# An antibody Fv and its interface with P56860

The starting design was an antibody Fv whose heavy-chain loops lay across a largely helical surface of the target, the protein with UniProt accession P56860. All structures and outcomes described here were computed, so they are plausible predictions that no measurement has confirmed.

Target sequence: MMTAEVRTPEQGGGPLTTEPRAPRSAPGHADASAPAFGPETDPRDIIRWALAAHPDLLMPSAFNLNGVVLLDLAAQAGYRGEVVFVDTGYHFPETLATRDRLESRYPELTFVTLNAGASPDDGQTPPDLYASDPDACCAARKVDPLQRYLKEQGPSALLNARSRDQASTRADIPFVEEGGARRRVNPLAHWTREQLEAYAAEHDLPVNPLYFDGFLSIGCWPCTRAVKPGEDARAGRWAGKGKTECGLWQGENKL

Starting design: VH: QVQLVQSGAEVKKPGASVKLSCKASGYTFTWYYINWVRQAPGKGLEWIARIQPWGGSTYYNEKFKGRATLTADKSTSTAYMQLSSLRSEDTAVYFCARDSWYHGMDVWGQGTTVTVSS VL: DIVMTQSPSSLSASVGDRVTITCKASQDIHNIVAWYQQKPGKAPKALIYAASSLQSGVPDRFTGSGSGTDFTLTISSLQPEDFADYFCQQYNSEPYTFGGGTKVEIK

Backbone model:
């Protein structure tokens, strides 16, 4: 007899496609309640719990300060999976160099680069989409390639580097976020920028060199500037465009 | 302007120690590595070690491990290198240089001459 | 330790000449190579980082190229102030290592 409960891929395309999957793909996922985590909980304990509950855990990263700290904590906690980076075609050379140095430092991890943003430019793409329509640019070069990969791979949870201290739009993120296509685990939710910096210095982590030049939130070079003294850390992102987040964590595109 | 200013020349006997200083100005001292590099007369450049001043993390060239000690004083923005058990082969100019790893050693101190002779 | 083999060890050239200096790394170091100029009695001065990126204030007659293991510094039209020693350096992994140097002398 045919199975009554078959989960199917929702959508996708070529080899790097991330066709959407139903929110739950592993039996243990349905029954694993998160412990009562608090502000003093060691992020490594959260990661160890996530690994036990979600053997298919994946870690997307843009290799900002939070992402680099999370990567080191995850490696210490026993993470041996993929680190997924989207090459939008607009990253700073410093960001790409940071990825390369992290790859050398953590040979036990698999670094996956999605090159959808570097896809063919046959002269038909608007030359300055990042300026004229940053939401469409982020969707095409960052959100869509990552969504296609995640749909194809079907992880039941993601390990994310978000913290409440990064921006007002993130002030309420929990340690474990339900809903959407998959569970999202935020081990650094309660860490401050000062704690992240101290950890990175103590462990001699390869932090993006632009961070030390005042680039406190680093995205694509057309949409990123150094922040002025006293500005919010994300004030350099999409300056003058009215945009504060890419689509990864918003609305129906929420990972 | 970013500057590294080093301590003055030293003349030492074999077996002695020397402590060199490198004072940084014009940038946030704790955000950059400080490297120590030496150059014997008529020779090339030899990397000794580096320190991350924030946490004091160090990495030593194995050739100097056990003899070289790097420290940093965040309150004065000054890095130090002590080299012990000096030998005539340690006669060199010793440079400090800051480094943000991707951008290389972009600012160098003027160098400190250390002469080791009996 | 990563060995940086730099050549030539010396060369003679005239003002206006094109000068090429090479470095070969004993293993893949991607593009994590710097080039320095050093005049007698002076500290090294940074010219190039990341194989091909020009340091601030360095004239554009200096060009760096290469990736992997083979790297080149080119001076397109040698000026009187360019007669100096030149060093490549890998900073891909500690311990950092320098090439043996190239002395560029007036012919």
């Amino acid at each position: 007899m045919m199975t009554a409960e078959v989960r199917t891929p929702e959508q996708g395309g070529g080899p790097l496609t991330t066709e959407p999957r139903a929110p739950r793909s592993a039996p243990g996922h349905a029954d694993a309640s998160a412990p009562a985590f608090g502000p003093e909980t060691d992020p490594r304990d959260i990661i160890r719990w996530a690994l036990a509950a979600h053997p298919d855990l994946l870690m997307p990263s843009a290799f900002n300060l939070n992402g680099v700290v999370l990567l080191d904590l995850a490696a210490q906690a026993g993470y041996r999976g993929e680190v997924v980076f989207v090459d939008t075609g607009y990253h700073f050379p410093e960001t790409l160099a940071t990825r390369d140095r992290l790859e050398s430092r953590y040979p036990e991890l698999t670094f996956v680069t999605l090159n959808a943003g570097a896809s063919p430019d046959d002269g038909q793409t608007p030359p300055d989409l990042y300026a004229s329509d940053p939401d469409a640019c982020c969707a095409a070069r960052k959100v869509d390639p990552l969504q296609r990969y995640l749909k194809e791979q079907g992880p039941s949870a993601l390990l994310n580097a978000r913290s409440r201290d990064q921006a007002s739009t993130r002030a309420d993120i929990p340690f474990v976020e339900e809903g959407g296509a998959r569970r999202r685990v935020n081990p650094l939710a309660h860490w401050t920028r000062e704690q992240l910096e101290a950890y990175a210095a103590e462990h001699d982590l390869p932090v993006n060199p632009l961070y030390f030049d005042g680039f406190l939130s680093i995205g694509c070079w057309p949409c990123t500037r150094a922040v002025k003294p006293g500005e919010d850390a994300r004030a350099g992102r999409w300056a003058g465009k009215g945009k504060t987040e890419c689509g990864l964590w918003q609305g129906e595109n929420k990972l | 302007q970013v500057q590294l200013v080093q301590s003055g020349a030293e003349v030492k006997k074999p077996g002695a120690s020397v402590k060199l200083s490198c004072k940084a100005s014009g940038y946030t001292f704790t955000w950059y590595y400080i490297n120590w590099v030496r150059q014997a007369p008529g020779k090339g450049l030899e990397w000794i070690a580096r320190i991350q001043p924030w946490g004091g993390s160090t990495y030593y060239n194995e050739k100097f491990k056990g003899r070289a000690t790097l420290t940093a004083d965040k309150s004065t923005s000054t890095a130090y290198m002590q080299l012990s058990s000096l030998r005539s082969e340690d006669t060199a100019v010793y440079f400090c240089a800051r480094d943000s790893w991707y951008h290389g050693m972009d600012v160098w101190g003027q160098g400190t001459t250390v002469t080791v002779s009996s | 330790d990563i060995v940086m083999t730099q050549s030539p060890s010396s060369l003679s050239a005239s003002v206006g000449d094109r000068v090429t200096i090479t470095c070969k790394a004993s293993q893949d170091i991607h593009n994590i190579v710097a080039w320095y100029q050093q005049k007698p009695g002076k500290a090294p001065k940074a010219l190039i980082y990341a194989a091909s990126s020009l340091q601030s204030g360095v004239p554009d007659r200096f060009t760096g190229s290469g990736s992997g293991t083979d790297f080149t510094l080119t001076i397109s039209s040698l000026q009187p102030e360019d007669f100096a020693d030149y060093f490549c350096q890998q900073y891909n992994s500690e311990p950092y290592t320098f090439g043996g140097g190239t002395k560029v002398e007036i012919k």

Residues are numbered sequentially along each chain. In CDR-H3, heavy-chain Trp101 and Tyr102 rested against target Ala97, Pro209 and their neighbours, while heavy-chain His103 hydrogen-bonded to target Glu94. Asp204, in a target loop, formed a hydrogen bond with heavy-chain Tyr33 and a salt bridge with heavy-chain Arg50. Heavy-chain Trp54 covered target Ala198 and Ala201, and heavy-chain Trp31 met target Phe212.

Each mutant was built from, and compared with, the best design so far, called the current lead.

## CDR-H3 and CDR-H1

Heavy-chain His103Trp enlarged the ring that hydrogen-bonded to target Glu94. Predicted binding was essentially unchanged, and histidine was retained. The tryptophan preserved the hydrogen bond and also lay against target Glu94, Pro209, Leu210 and Asp213. The contacts did not explain why this extra coverage brought no benefit.

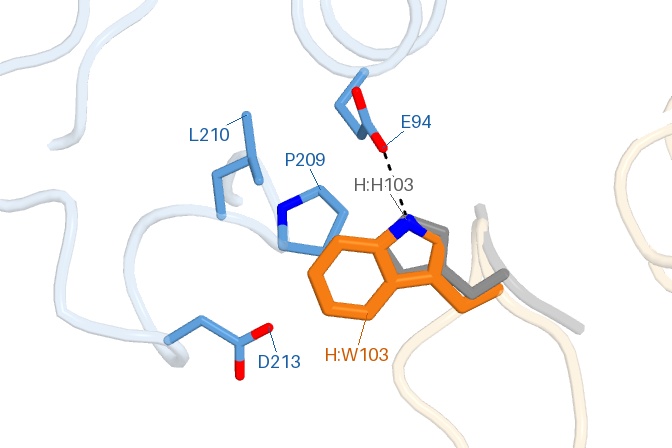
Heavy-chain His103Trp, with the old side chain in gray, the new one in orange, and target Glu94, Pro209, Leu210 and Asp213 in blue. In every panel, a dashed line is a polar contact in that particular model; the discussion ignores those that don't recur across predictions.

Heavy-chain Trp101Leu replaced an indole that touched target Ala97, Thr98, Arg101 and Pro209 and hydrogen-bonded to the backbone of Val207. The change was computed to be unfavorable and was dropped. The mutant could not be placed reliably on the target. Leucine is hydrophobic, but its smaller surface and lack of a side-chain donor probably made it a poor substitute.

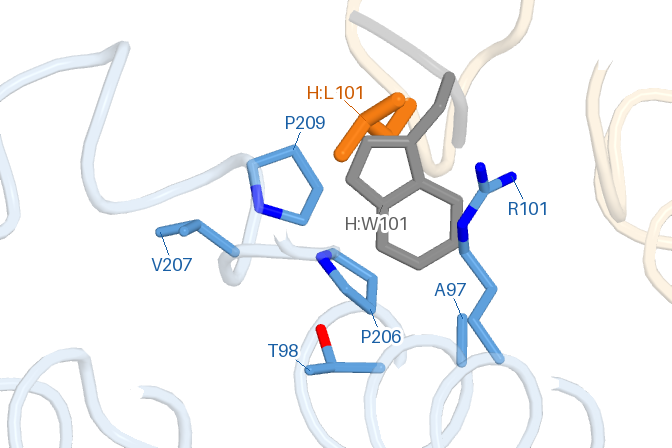
Heavy-chain Trp101Leu with target Ala97, Thr98, Arg101, Pro206, Val207 and Pro209.

In CDR-H1, heavy-chain Trp31Asp exchanged the ring resting on target Phe212 for a short acidic side chain. Predicted binding was reduced, so tryptophan stayed. No dependable binding geometry emerged. A carboxylate is costly to remove from water and presumably offered little to a phenyl ring.

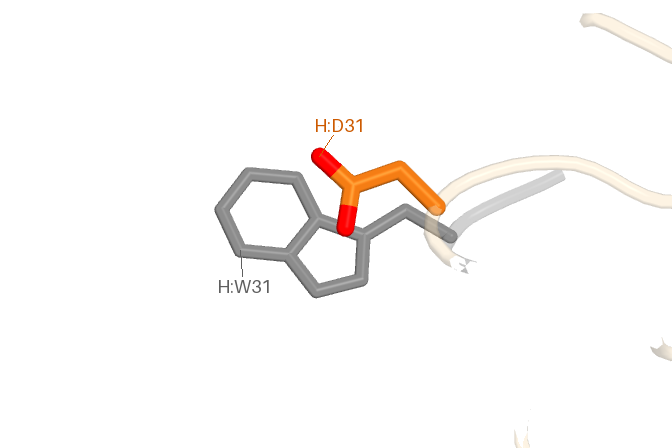
Heavy-chain Trp31Asp, with the old binder laid onto the new pose and no target residue near enough to draw.

Heavy-chain His103Tyr offered target Glu94 a phenol in place of its imidazole partner. The result was a predicted gain, and this mutant became the current lead. Tyrosine kept the hydrogen bond while its ring settled against target Glu94 and Pro209. Tryptophan had made those contacts too, without a gain, so the advantage may have come from tyrosine's particular size or the position of its hydroxyl.

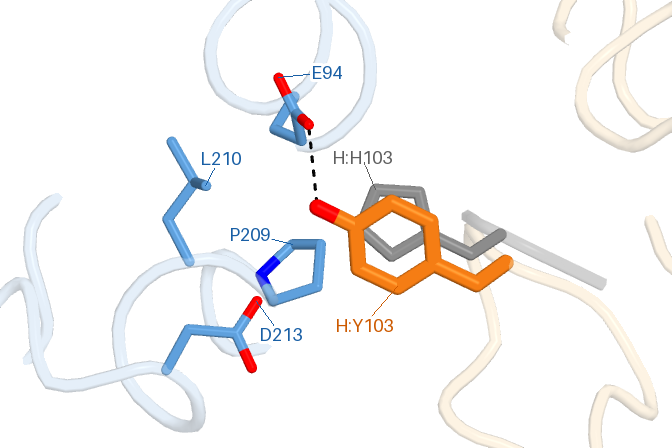
Heavy-chain His103Tyr beside target Glu94, Pro209, Leu210 and Asp213.

Heavy-chain Trp101Thr put a small, branched residue where the indole had stretched from target Ala97, Thr98 and Arg101 to Val207 and Pro209. A large predicted loss followed, and the change was discarded. The model gave no trustworthy arrangement of the complex. Although threonine can donate a hydrogen bond, it was probably too short to span this surface.

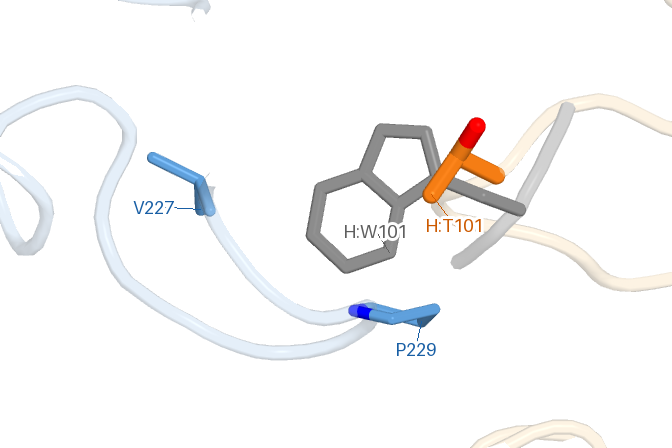
Heavy-chain Trp101Thr near target Val227 and Pro229, with the old binder superimposed on the new pose.

Heavy-chain Trp101Phe substituted a phenyl ring for the same indole, with its broad packing and its bond to the target Val207 backbone. Predicted binding was greatly reduced, and tryptophan again remained. The mutant's placement was uncertain. Taken with leucine and threonine, this suggested that hydrophobicity, a donor or aromaticity alone could not stand in for the whole indole.

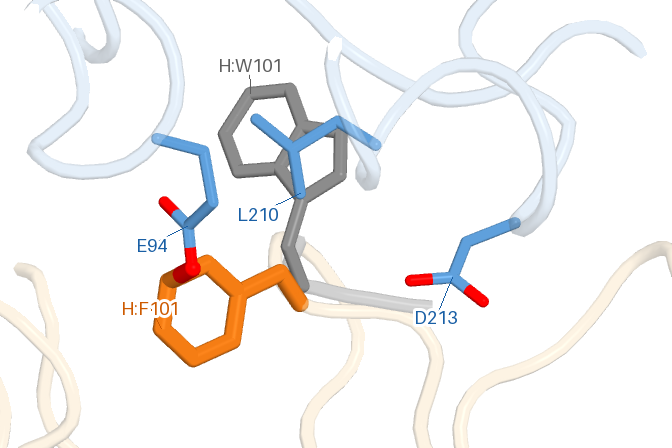
Heavy-chain Trp101Phe near target Glu94, Leu210 and Asp213, with the old binder laid onto the new pose.

Heavy-chain Tyr103Met swapped the ring that bonded to target Glu94 and leaned on Pro209 for a flexible thioether. This was computed to be strongly unfavorable, so the current lead kept tyrosine. With no well-defined complex to inspect, the likely explanation was the loss of both a rigid ring and a donor for the glutamate.

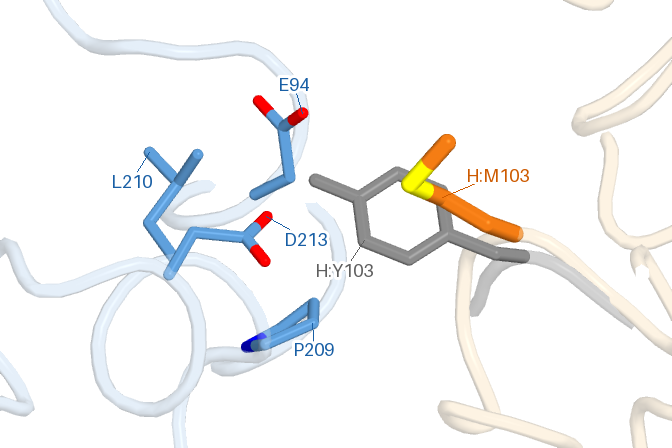
Heavy-chain Tyr103Met with target Glu94, Pro209, Leu210 and Asp213.

## Around the target's Asp204 and Glu94

In CDR-H2, heavy-chain Gln52Ser shortened a side chain that only grazed target Ala201 and Asp204. Predicted binding stayed about level, and the change was not kept. Serine made only marginal contact with Asp204. Nearby, heavy-chain Trp54 left target Ala198 and gained Ala200, Val207 and Phe212, while heavy-chain Tyr33 lost its packing against target Asp204. These shifts may have offset one another.

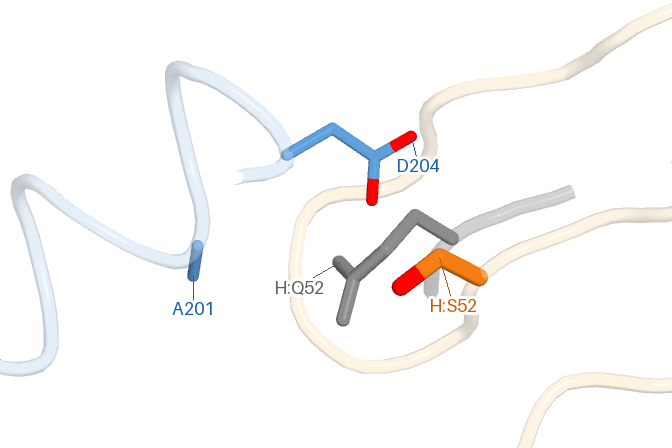
Heavy-chain Gln52Ser beside target Ala201 and Asp204.

Heavy-chain Tyr103Lys introduced a positive charge where tyrosine had bonded to target Glu94 and touched Pro209. It produced a large predicted loss and was set aside. The model could not settle on a binding mode. Lysine might in principle pair with glutamate, but the series suggested that this position preferred a ring bearing a donor, which histidine, tryptophan and tyrosine all supplied.

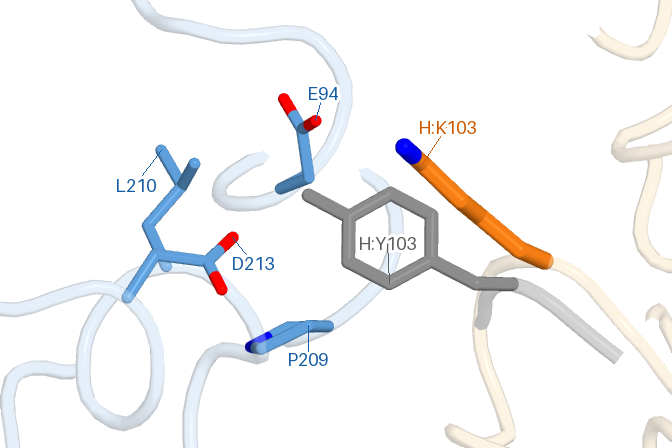
Heavy-chain Tyr103Lys with target Glu94, Pro209, Leu210 and Asp213.

Heavy-chain Gln52Asn removed one methylene from the amide side chain that brushed target Ala201 and Asp204. Predicted binding was greatly improved, making this mutant the current lead. Asparagine hydrogen-bonded to Asp204. Heavy-chain Trp54 and Tyr33 altered their contacts as they had with serine, and heavy-chain Tyr102 lost its packing against target Pro209. Because serine had produced the same Trp54 shift without a gain, the new hydrogen bond was the likelier cause. Asparagine apparently had the length to present its amide to the carboxylate.

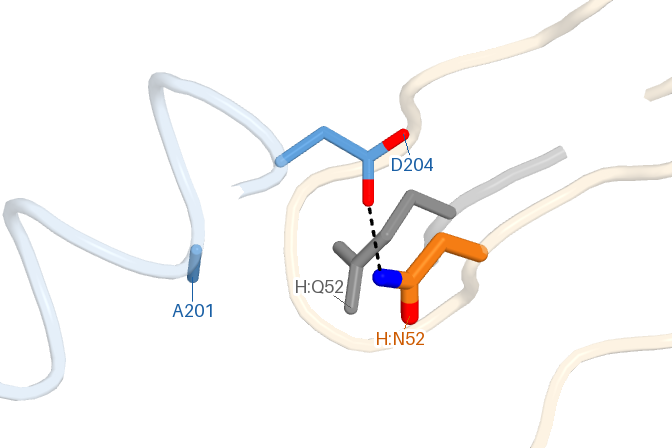
Heavy-chain Gln52Asn beside target Ala201 and Asp204.

## CDR-H2 and CDR-L1

Heavy-chain Gly55Phe + light-chain His30Ile altered two residues in glancing contact with the target, at Ala201 and Asp100 respectively. The pair was computed to be highly unfavorable, and neither change was carried forward. No reliable pose was obtained. Replacing glycine with a bulky ring could have strained the loop or crowded the target helix, but the light-chain change could also have contributed.

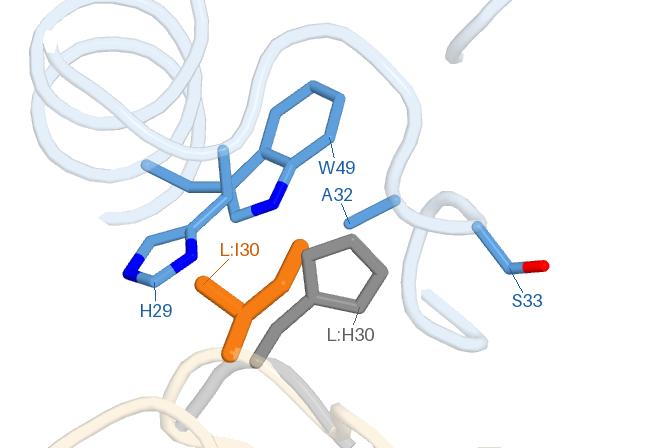
Light-chain His30Ile near target His29, Ala32, Ser33 and Trp49, with the old binder overlaid on the new pose.

In heavy-chain Trp54Phe + light-chain His30Gly, the outgoing tryptophan had covered target Glu197, Ala200, Ala201, Val207 and Phe212, and the histidine had just reached Asp100. Predicted binding was sharply reduced, leaving the current lead in place. Phenylalanine sat against target Ala198, Ala201 and Glu202, while glycine made no lasting contact.

Elsewhere, heavy-chain Asn52, Trp101 and Tyr102 gained contacts with the target's Ala201 backbone, Pro206 and Pro209, respectively. However, target Asp204 lost its salt bridge to heavy-chain Arg50 and its packing with heavy-chain Ser57, and heavy-chain Tyr102 left target Pro93. The disturbance around Asp204 plausibly mattered, although neither change could be blamed alone.

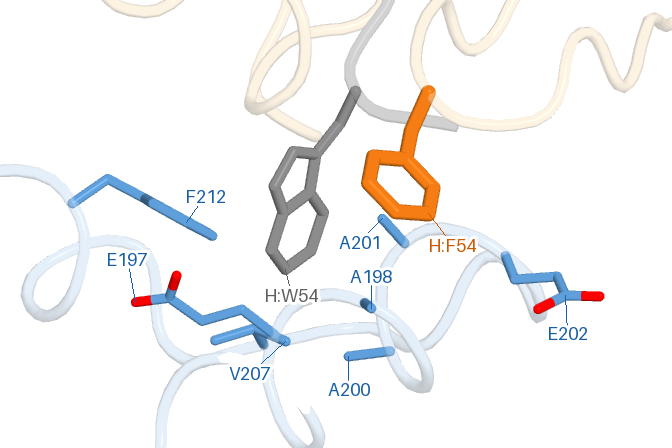
Heavy-chain Trp54Phe among target Glu197, Ala198, Ala200, Ala201, Glu202, Val207 and Phe212.

## Around the target's Asp100 and Phe212

Heavy-chain Ser100Arg + light-chain His30Arg placed long, positive side chains where the old residues had skimmed target Pro209 and Asp100, respectively. The combination was computed to be favorable and became the current lead. Heavy-chain Arg100 lay along target Pro209 and Phe212, hydrogen-bonded to the Pro209 backbone and formed a salt bridge with Asp213. Light-chain Arg30 rested on target Asp100 and hydrogen-bonded to its backbone and to Ser104. Heavy-chain Tyr33 also regained its packing against target Asp204. Arginine's reach and charge probably suited these acidic surroundings, but the share owed to each change was unresolved.

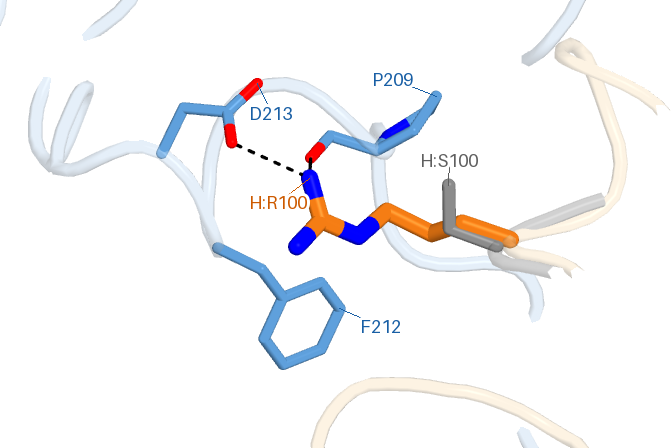
Heavy-chain Ser100Arg with target Pro209, Phe212 and Asp213.

Light-chain Asn31Leu made a polar position with no persistent target contact hydrophobic. There was no appreciable predicted gain or loss, and asparagine was kept. Leucine likewise found no steady partner. Heavy-chain Ser57 traded a hydrogen bond with target Asp204 for one with the Glu202 backbone, heavy-chain Arg50 came near the similarly charged target Arg101, and light-chain Arg30 lost its bond to the target Asp100 backbone. The position was probably too peripheral to matter much.

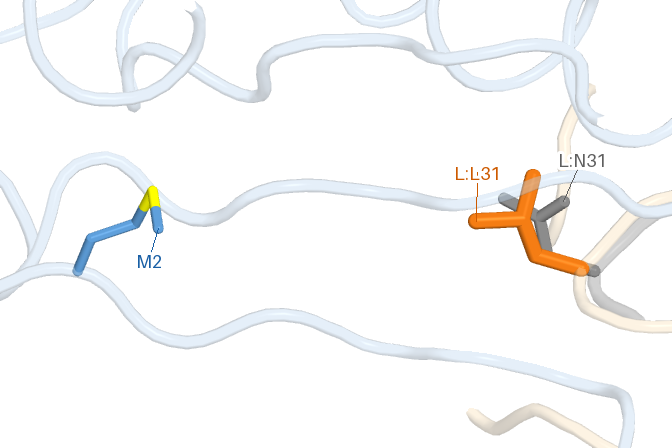
Light-chain Asn31Leu with target Met2.

Heavy-chain Trp31Val replaced the indole on target Phe212 with a small aliphatic group. The predicted loss was large, and the mutant was abandoned. Its position on the target was poorly defined. Since aspartate had also been unfavorable here, in an earlier background, a short side chain seemed insufficient whether charged or hydrophobic.

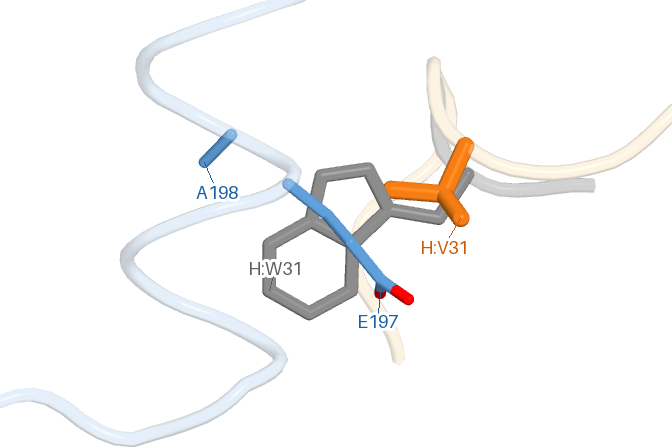
Heavy-chain Trp31Val near target Glu197 and Ala198, with the old binder superimposed on the new pose.

Heavy-chain Trp31Phe exchanged that same partner of target Phe212 for a single ring. Predicted binding was slightly improved, and the mutant became the current lead. Phenylalanine maintained the contact with Phe212, supporting the inference that this position preferred an aromatic residue. Heavy-chain Ser57 lost its hydrogen bond to target Asp204, and the contacts did not account for the small advantage.

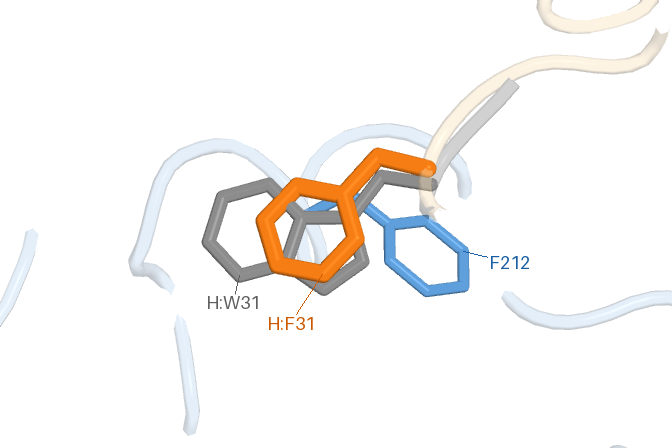
Heavy-chain Trp31Phe beside target Phe212.

## The interface as a whole

The best design overall carried heavy-chain Trp31Phe + Gln52Asn + Ser100Arg + His103Tyr, together with light-chain His30Arg. Its predicted binding was greatly improved over the start, and its interface was modelled with confidence.

Final design: VH: QVQLVQSGAEVKKPGASVKLSCKASGYTFTFYYINWVRQAPGKGLEWIARINPWGGSTYYNEKFKGRATLTADKSTSTAYMQLSSLRSEDTAVYFCARDRWYYGMDVWGQGTTVTVSS VL: DIVMTQSPSSLSASVGDRVTITCKASQDIRNIVAWYQQKPGKAPKALIYAASSLQSGVPDRFTGSGSGTDFTLTISSLQPEDFADYFCQQYNSEPYTFGGGTKVEIK

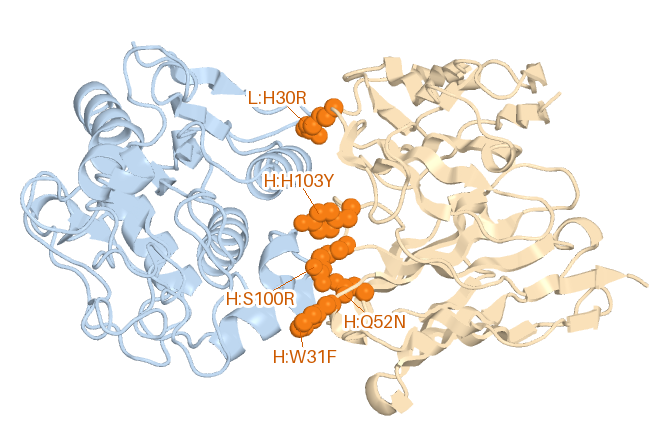
The whole final complex, with the target in pale blue, the binder in pale orange and the side chains that differ from the start as orange spheres.

For this target, the predictions favored aromatic rings on the helical surfaces. These were heavy-chain Trp101 against target Ala97 and Arg101, heavy-chain Tyr102 against target Pro93, Glu94 and Ala97, and heavy-chain Tyr103 touching target Pro209 while bonding to Glu94. Target Phe212 was best served by a ring at heavy-chain position 31, with phenylalanine narrowly ahead. Heavy-chain Trp54 added broad coverage, though it was never changed alone.

The predictions also favored well-placed donors and positive charges opposite the target's acids. Target Asp204 was held by heavy-chain Tyr33, Arg50 and Asn52, with asparagine clearly preferred to glutamine or serine. Heavy-chain Arg100 and light-chain Arg30, favorable as a pair, formed salt bridges with target Asp213 and Asp100 in the final model, although Arg30 also lay near the positive target Arg7.

The changes to avoid, by these predictions, were smaller residues at heavy-chain position 101 and nonaromatic ones at heavy-chain positions 31 and 103. Phenylalanine at heavy-chain position 54 or 55 also warranted caution, with less certainty, because each was tried only alongside a change at light-chain position 30.